# Shaping a nanobody against a bacterial nuclease domain protein

The target is a bacterial dsDNA nuclease domain-containing protein, possibly just one domain of it: MGKSTKKKNKKVTAPKANIQELSISRDGGQIALRGYSYQFLYSCYLILSSSNPSNFFQLEGIEDIDCIMQKNGSNDITHIQLKYSVNKQDASFLTDVLKNFLEAYLLDQNRFFKLVYDFPVAKGHLSKIFASKLDEKSRTYWAGVISNIKKNNPSWNWSVYDFDKFISHLSFEKIEKSILATEIEKTLISVC

The starting binder is a nanobody of 119 residues: QVQLVESGGGLVQPGGSLRLSCAASGSNGIILIMGWYRQAPGEQRESVASMPITGKADYADSVKGRFTISRDNAKNTVALQMNSLKPEDTAVYYCHAIEAAPPRLEDYWGQGTQVTVSS

Folding the sequences together gives this model.
């Protein structure tokens, strides 16, 4: 879609959105906001807490379910993938996330990738990877996951791939859904 | 659907001033950010200034100290005071807004207003 507006409609009487009404009428605010999707909450949180609000946030969901694109400069883009689950996530989820990030990274090595999540993680290699606390065994496990992705995607341009450079463009951040709701409520209340 | 209506563009001599205004109507949610972009012929559209609902403005380096953005959260209006204008500021200026209207965030653009800085 182009960046130009569609048209002017001056006489439309729309329901007014009031920041205080949004906070007050939502039964303590926090509980009502928790009913919204993790993607919606994180996007609001990111915009409200941004130190660089001129960045353009785009939601991109072709075949991807929860992805935000954040510009960090004219050519520096961070792909932010979101995942919320009450269920523990396993190696197949890590594979899916890394596949998505690798596909974009192999096309443009200036891109950065972030997983923002709220789900339980089994102890061991996965918990260290998701906490960004790698040791040698967890690093080897991670490299093995990528090796399988490479084996299954031989047509990708692996000539630009280096494990250490790739993981230096990755970050993982756990943010509880309830924390997002609380921070949004506090901010919206304070600006009214 | 949010509609953005700009006003205040025109022709001005170098060193002059203009004030752009933009009003948003039709919001079913909260407008989190309002701001201004510009596009000169043959150039990509670039951010000029933005004003989130929190009130902490951000500016492109090329306009810092010359332009001032202001916002009225209750009226959903934003203004751009442009001082010490240079020929390089010549562009179409677009109002931009990001609305949080659950379940989605959406951005909207105005039709644009021409600013021409020429002797």
């Amino acid at each position: 879609m182009g960046k130009s507006t569609k048209k002017k409609n001056k006489k439309v009487t729309a329901p007014k959105a009031n920041i205080q009404e949004l906070s007050i009428s939502r039964d303590g605010g926090q509980i009502a906001l928790r009913g919204y999707s993790y993607q919606f909450l994180y996007s609001c949180y990111l915009i409200l807490s941004s130190s660089n609000p001129s960045n353009f946030f785009q939601l991109e969901g072709i075949e991807d379910i929860d992805c935000i694109m954040q510009k960090n400069g004219s050519n520096d883009i961070t792909h932010i993938q979101l995942k919320y689950s009450v269920n523990k996530q396993d190696a197949s989820f890590l594979t899916d996330v890394l596949k998505n990030f690798l596909e974009a990274y192999l096309l443009d090595q200036n891109r950065f990738f972030k997983l923002v999540y709220d789900f339980p993680v089994a102890k061991g290699h996965l918990s260290k990877i998701f906490a960004s606390k790698l040791d040698e065994k967890s690093r080897t496990y991670w490299a093995g996951v990528i090796s399988n992705i490479k084996k299954n995607n031989p047509s990708w341009n692996w000539s630009v791939y280096d494990f250490d450079k790739f993981i230096s463009h990755l970050s993982f951040e756990k943010i509880e859904k309830s924390i997002l709701a609380t921070e949004i409520e506090k901010t919206l209340i304070s600006v009214c | 659907q949010v509609q953005l209506v700009e006003s205040g563009g025109g022709l001005v001599q170098p060193g002059g001033s203009l004030r752009l205004s933009c009003a948003a109507s039709g919001s079913n949610g909260i407008i989190l950010i309002m701001g201004w972009y510009r596009q000169a012929p043959g150039e990509q559209r670039e951010s000029v200034a933005s004003m989130p609902i929190t009130g902490k403005a951000d500016y492109a380096d090329s306009v810092k100290g010359r332009f001032t953005i202001s916002r009225d959260n209750a009226k959903n209006t934003v203004a751009l005071q442009m001082n010490s204008l240079k020929p390089e500021d010549t562009a179409v200026y677009y109002c931009h807004a990001i609305e949080a209207a659950p379940p989605r965030l959406e951005d909207y653009w105005g039709q644009g207003t021409q600013v021409t800085v020429s002797s």

The site combines a largely hydrophobic helical surface, including target F40, C44 and I47, with loops carrying target Y36 and P53. The nanobody approaches with all three binding loops, CDR1, CDR2 and CDR3. Numbering is sequential along each chain and follows no antibody scheme.

All structures and binding effects here are computed, with no experimental measurements behind them. Each mutant is built on the baseline, the best design so far, and compared with it.

## CDR2 beside the target loop

D58->G in CDR2 is predicted to strengthen binding and becomes the baseline. The aspartate only grazes target N52, and the glycine only grazes target P53. However, the binder shifts, and its Y59 gains a backbone-to-backbone hydrogen bond with target P53. Removing the side chain may let the main chains approach each other.

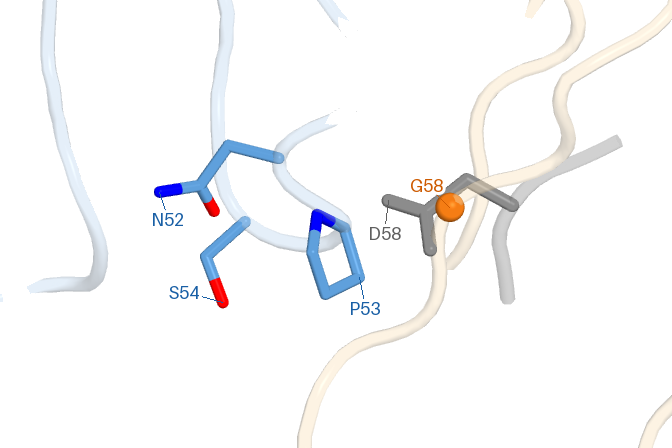
D58->G near target N52, P53 and S54, with the old side chain in gray, the new residue in orange and the target in blue. Here and below, any dashes link polar atoms that lie close in one sampled model; the text follows the consensus of the predictions, so the two can differ.

## CDR1 and CDR3 along the helix

R104->N with D107->A leaves predicted binding about the same, so the baseline stays. Binder position 104 brushes target F40 either way, adding a faint touch on target K11, while 107 has no steady partner. The binder moves and loses its Y59 hydrogen bond, yet neither CDR3 charge seems essential.

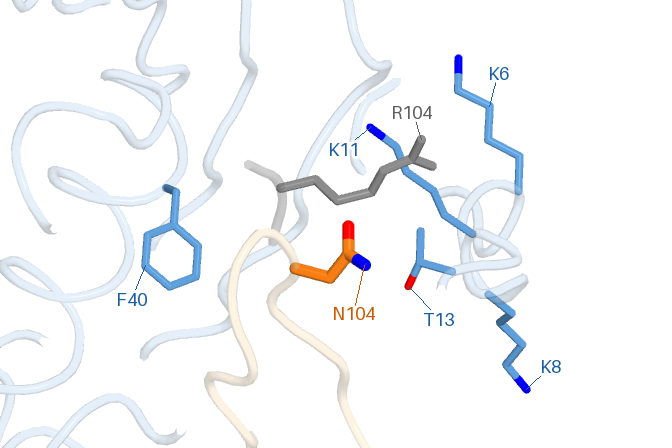
R104->N with target K11, T13 and F40.

L32->N is predicted to weaken binding greatly. In the baseline, this CDR1 leucine rests against target C44, I47 and L48, whereas the mutant cannot be placed reliably. Asparagine is similar in size, but its polar amide is probably a poor partner for this greasy patch.

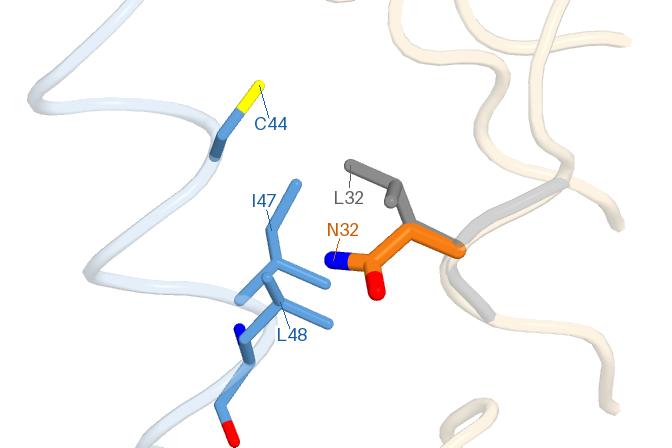
L32->N laid onto the baseline pose, beside target C44, I47 and L48.

With P103->V and E106->I, the modelled interface deteriorates. The valine makes only glancing contacts, and position 106 loses its light touch on target L59. As the binder shifts, its S50 meets target P53, but its A100 leaves target F40, its P102 leaves target L22, and its Y59 hydrogen bond disappears. Proline 103 may help shape CDR3, though either mutation could be responsible.

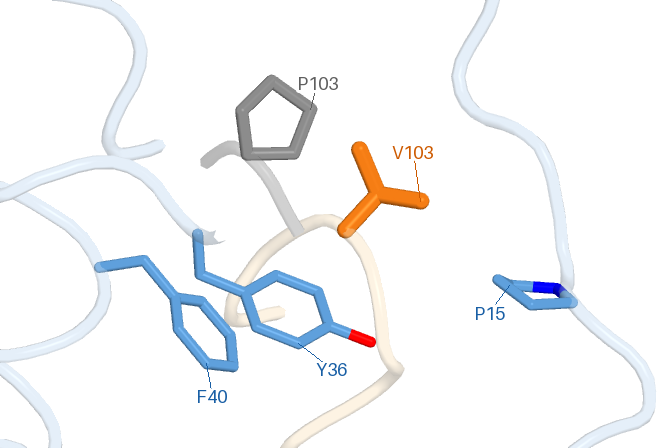
P103->V with target P15, Y36 and F40.

D107->G is predicted to be tolerated, without a gain, and is not kept. Neither residue has a lasting target contact. The binder again shifts and gives up its Y59 hydrogen bond, suggesting that this bond is dispensable.

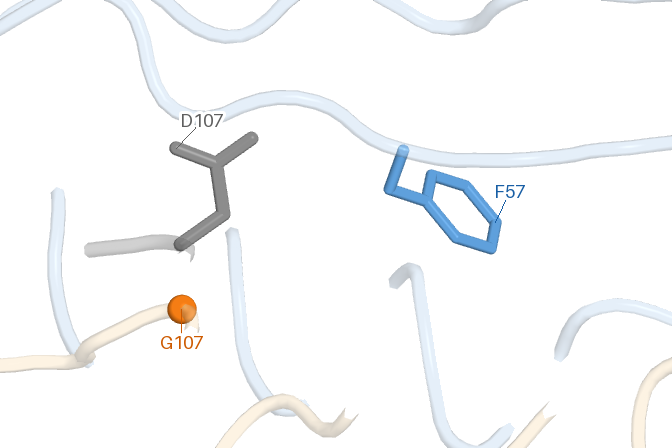
D107->G with target F57.

Predicted binding is far weaker after L105->Y. The CDR3 leucine nestles among target F40, S43, C44 and L59, and no convincing binding arrangement emerges with tyrosine. A larger, rigid ring with a polar tip probably does not fit that space.

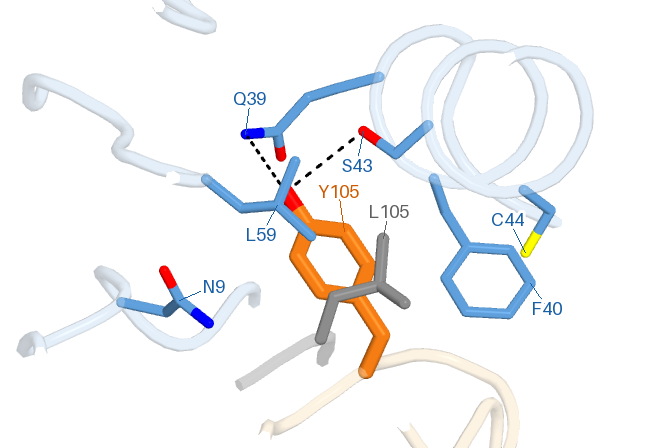
L105->Y among target F40, S43, C44 and L59.

## CDR2 between helix and loop

P52->L is predicted to be advantageous and is carried forward. Where the proline barely reaches target I47, leucine lies against target I47, L48 and P53, plausibly filling a hydrophobic gap. The binder also resettles: its I33 and S50 meet target P53, and its S47 hydrogen-bonds to the backbone of target S54, while the Y59 bond is lost.

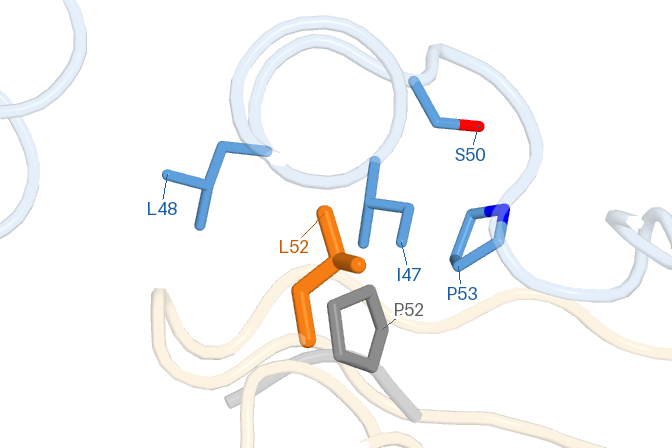
P52->L with target I47, L48 and P53.

Combining S50->Y with A101->T is predicted to be severely damaging. Binder S50 sits against target P53 and binder A101 skims target F40, but the double mutant has no dependable pose. Both replacements add bulk, so crowding is plausible, although their effects cannot be separated.

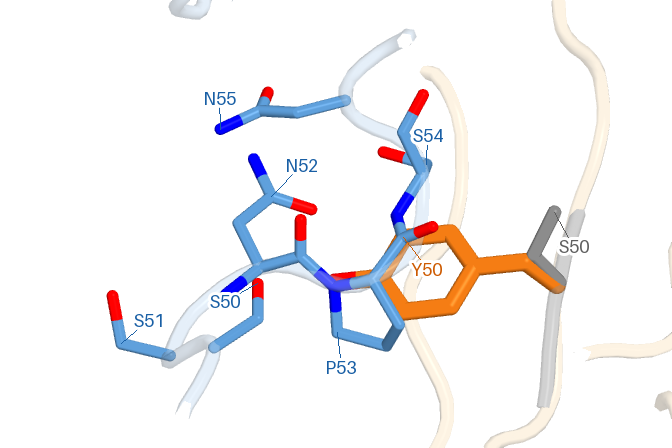
S50->Y laid onto the baseline pose, beside target residues S50 to N55.

## CDR3 and the target's aromatic residues

D107->P makes little difference to predicted binding, and the baseline stands. Like the aspartate, proline finds no steady target partner. Together with the alanine and glycine results, this suggests that simply removing the charge achieves little.

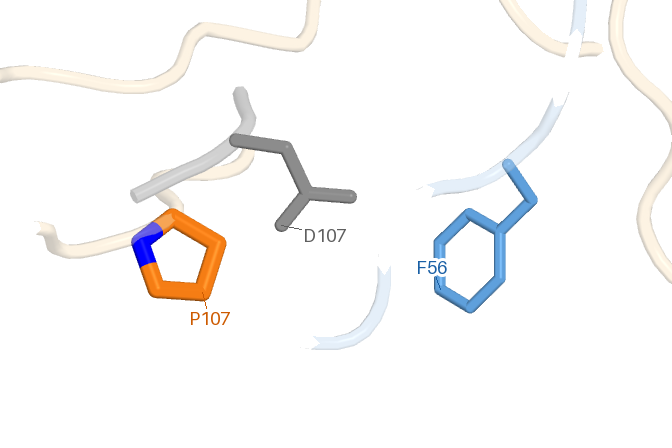
D107->P with target F56.

P102->Y with D107->N improves the modelled interface, and both join the baseline. Tyrosine keeps the proline's contacts with target Y36 and F40 and adds a hydrogen bond to the backbone of target S37. Asparagine engages where aspartate did not, lying against target F56 and hydrogen-bonding to the backbone of target F57.

In the shifted pose, binder I98 meets target F57 and binder W109 meets target F56, while binder I33 leaves target P53. Both new side chains can donate hydrogen bonds, which may suit exposed backbone, but neither earns the credit alone.

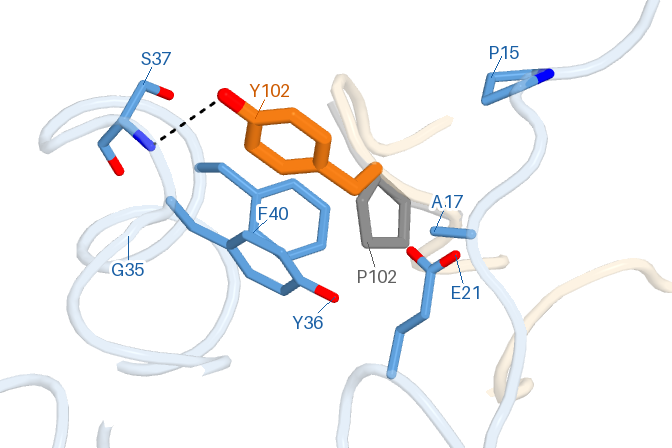
P102->Y with target Y36, S37 and F40, the old binder laid onto the new pose.

A100->T with Y102->M is predicted to weaken binding sharply. Threonine still contacts target F40, and methionine touches target A17, Y36 and F40, but the hydrogen bond to target S37 is gone. The binder shifts, its I98 leaves target F57, and its N107 loses both interactions. Preserving local packing apparently does not ensure that the rest of CDR3 stays seated.

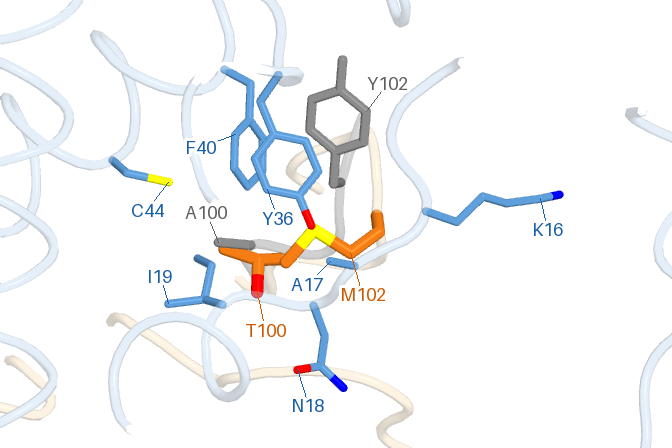
Y102->M and A100->T with target A17, Y36, F40 and C44.

## Around the edges of the site

After I53->F in CDR2, predicted binding is much weaker. The isoleucine only skims target L48 and V191, yet the mutant cannot be positioned with confidence. Such light contacts do not explain so large a loss, though the ring may lack room.

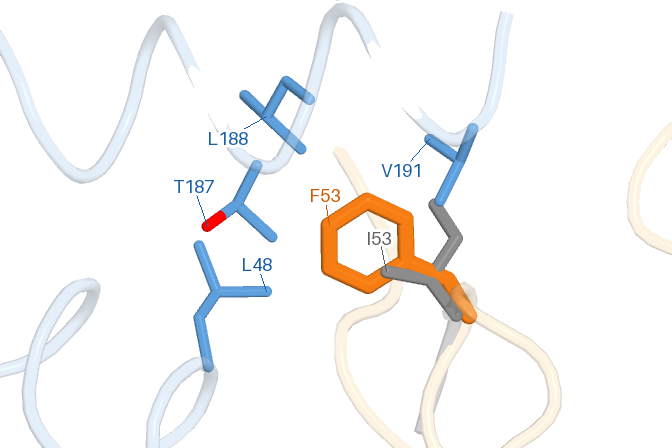
I53->F laid onto the baseline pose, near target L48, L188 and V191.

N28->D in CDR1 is predicted to be neutral and is not adopted. Both side chains just brush target N18, so the added charge probably has little to interact with.

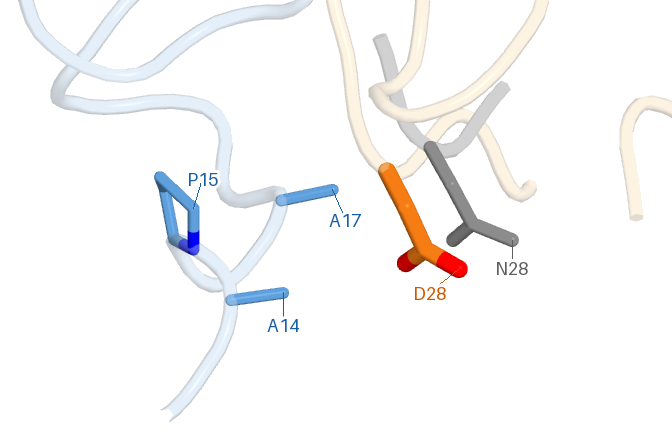
N28->D with target A14, P15 and A17.

The modelled interface deteriorates badly with G29->M and P103->L. Methionine replaces a faint touch on target I19 with packing against target A17 and N18, while position 103 remains marginal. Meanwhile the binder moves, its Y102 loses target Y36 and the S37 hydrogen bond, and its I98 loses target F57. Whichever mutation drives this, the new peripheral contacts seem a poor trade.

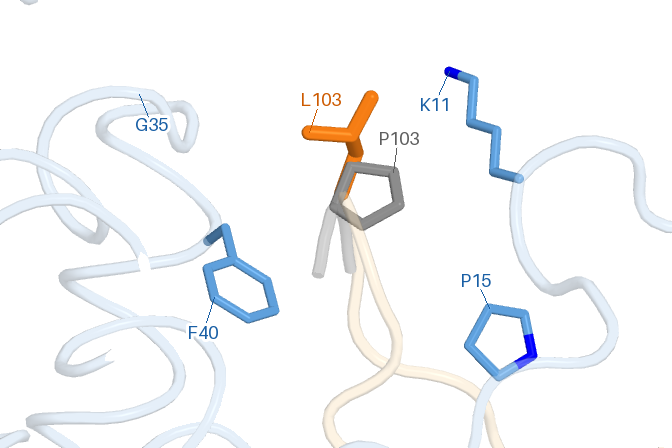
P103->L with target P15, G35 and F40.

## CDR1 and CDR3 against the flanking loops

I33->Y is predicted to weaken binding. The CDR1 isoleucine bridges target I47 and F57, whereas tyrosine rests on target P53 and hydrogen-bonds to its backbone. Binder N107 also loses contact with target F56. The extra hydrogen bond apparently cannot repay the lost hydrophobic packing.

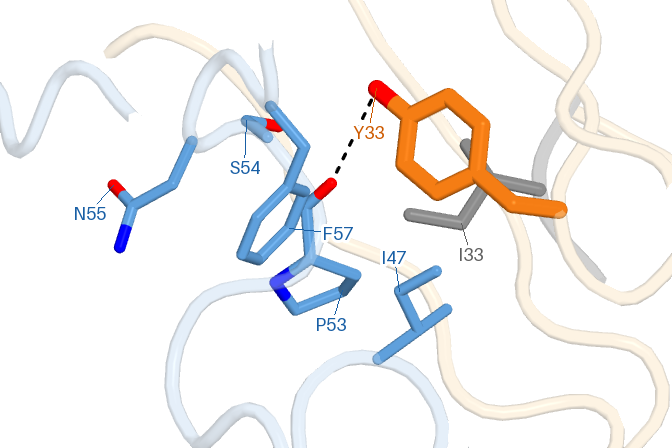
I33->Y with target I47, P53 and F57.

Y102->R is predicted to be highly damaging. Tyrosine lies against target Y36 and F40 and bonds to target S37, while the arginine mutant yields no trustworthy pose. Arginine can also donate hydrogen bonds, but its flexible, charged chain probably cannot reproduce the ring's fit.

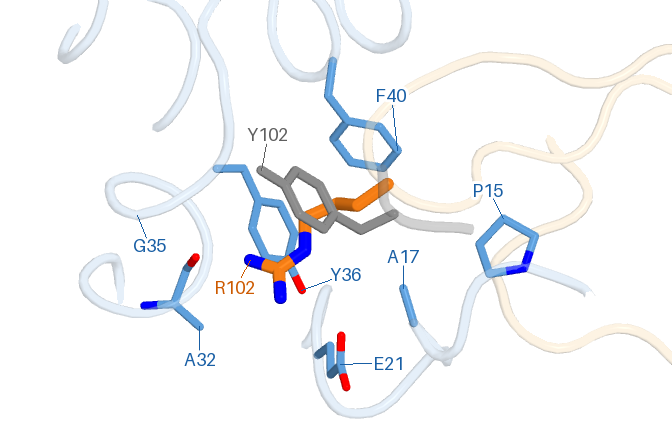
Y102->R laid onto the baseline pose, near target E21, Y36 and F40.

With Y59->P and Y102->S, predicted binding is weaker. Proline gives up a slight contact with target S54. Serine still touches target Y36 and F40 but lacks the bond to target S37, perhaps because its hydroxyl cannot reach, and binder I98 slips off target F57. The proline's backbone constraint could also contribute.

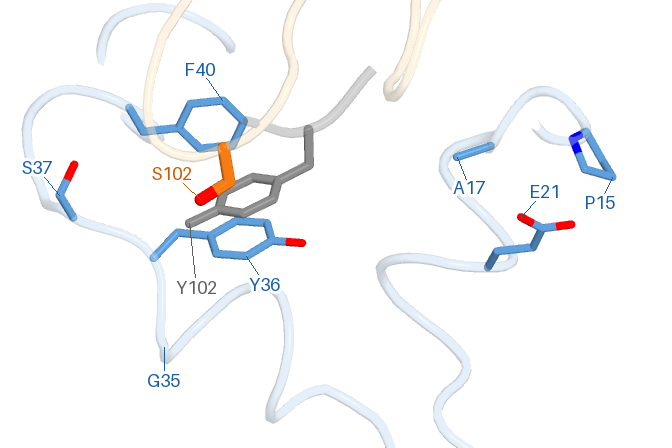
Y102->S with target Y36, S37 and F40.

## The whole interface

The best design carries D58->G, P52->L, P102->Y and D107->N. Its predicted binding is far stronger than the starting nanobody's, and its interface is modelled with confidence.

Its sequence is: QVQLVESGGGLVQPGGSLRLSCAASGSNGIILIMGWYRQAPGEQRESVASMLITGKAGYADSVKGRFTISRDNAKNTVALQMNSLKPEDTAVYYCHAIEAAYPRLENYWGQGTQVTVSS

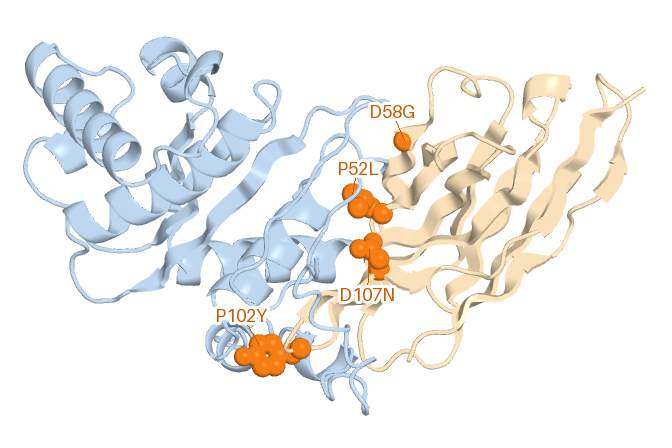
The final complex, with the target in pale blue, the binder in pale orange and side chains that differ from the start as orange spheres.

Against this target, the predictions favor aliphatic side chains over the central helix. Binder L32 covers target C44, I47 and L48, binder L105 fits beside target F40, and binder I33 and I98 link target I47 with F57. In CDR2, they favor leucine at 52, spanning target I47 and P53, and glycine at 58, whose backbone ends up hydrogen-bonded to target S54.

Around that core, they favor side chains that both contact aromatic rings and hydrogen-bond to target backbone, as the binder's Y102 and N107 do together. The changes to avoid are a polar residue at binder position 32, aromatic bulk at 33, 53 or 105, and replacing Y102. Enlarging binder S50 or replacing P103 also looks risky, though that evidence comes only from paired mutations.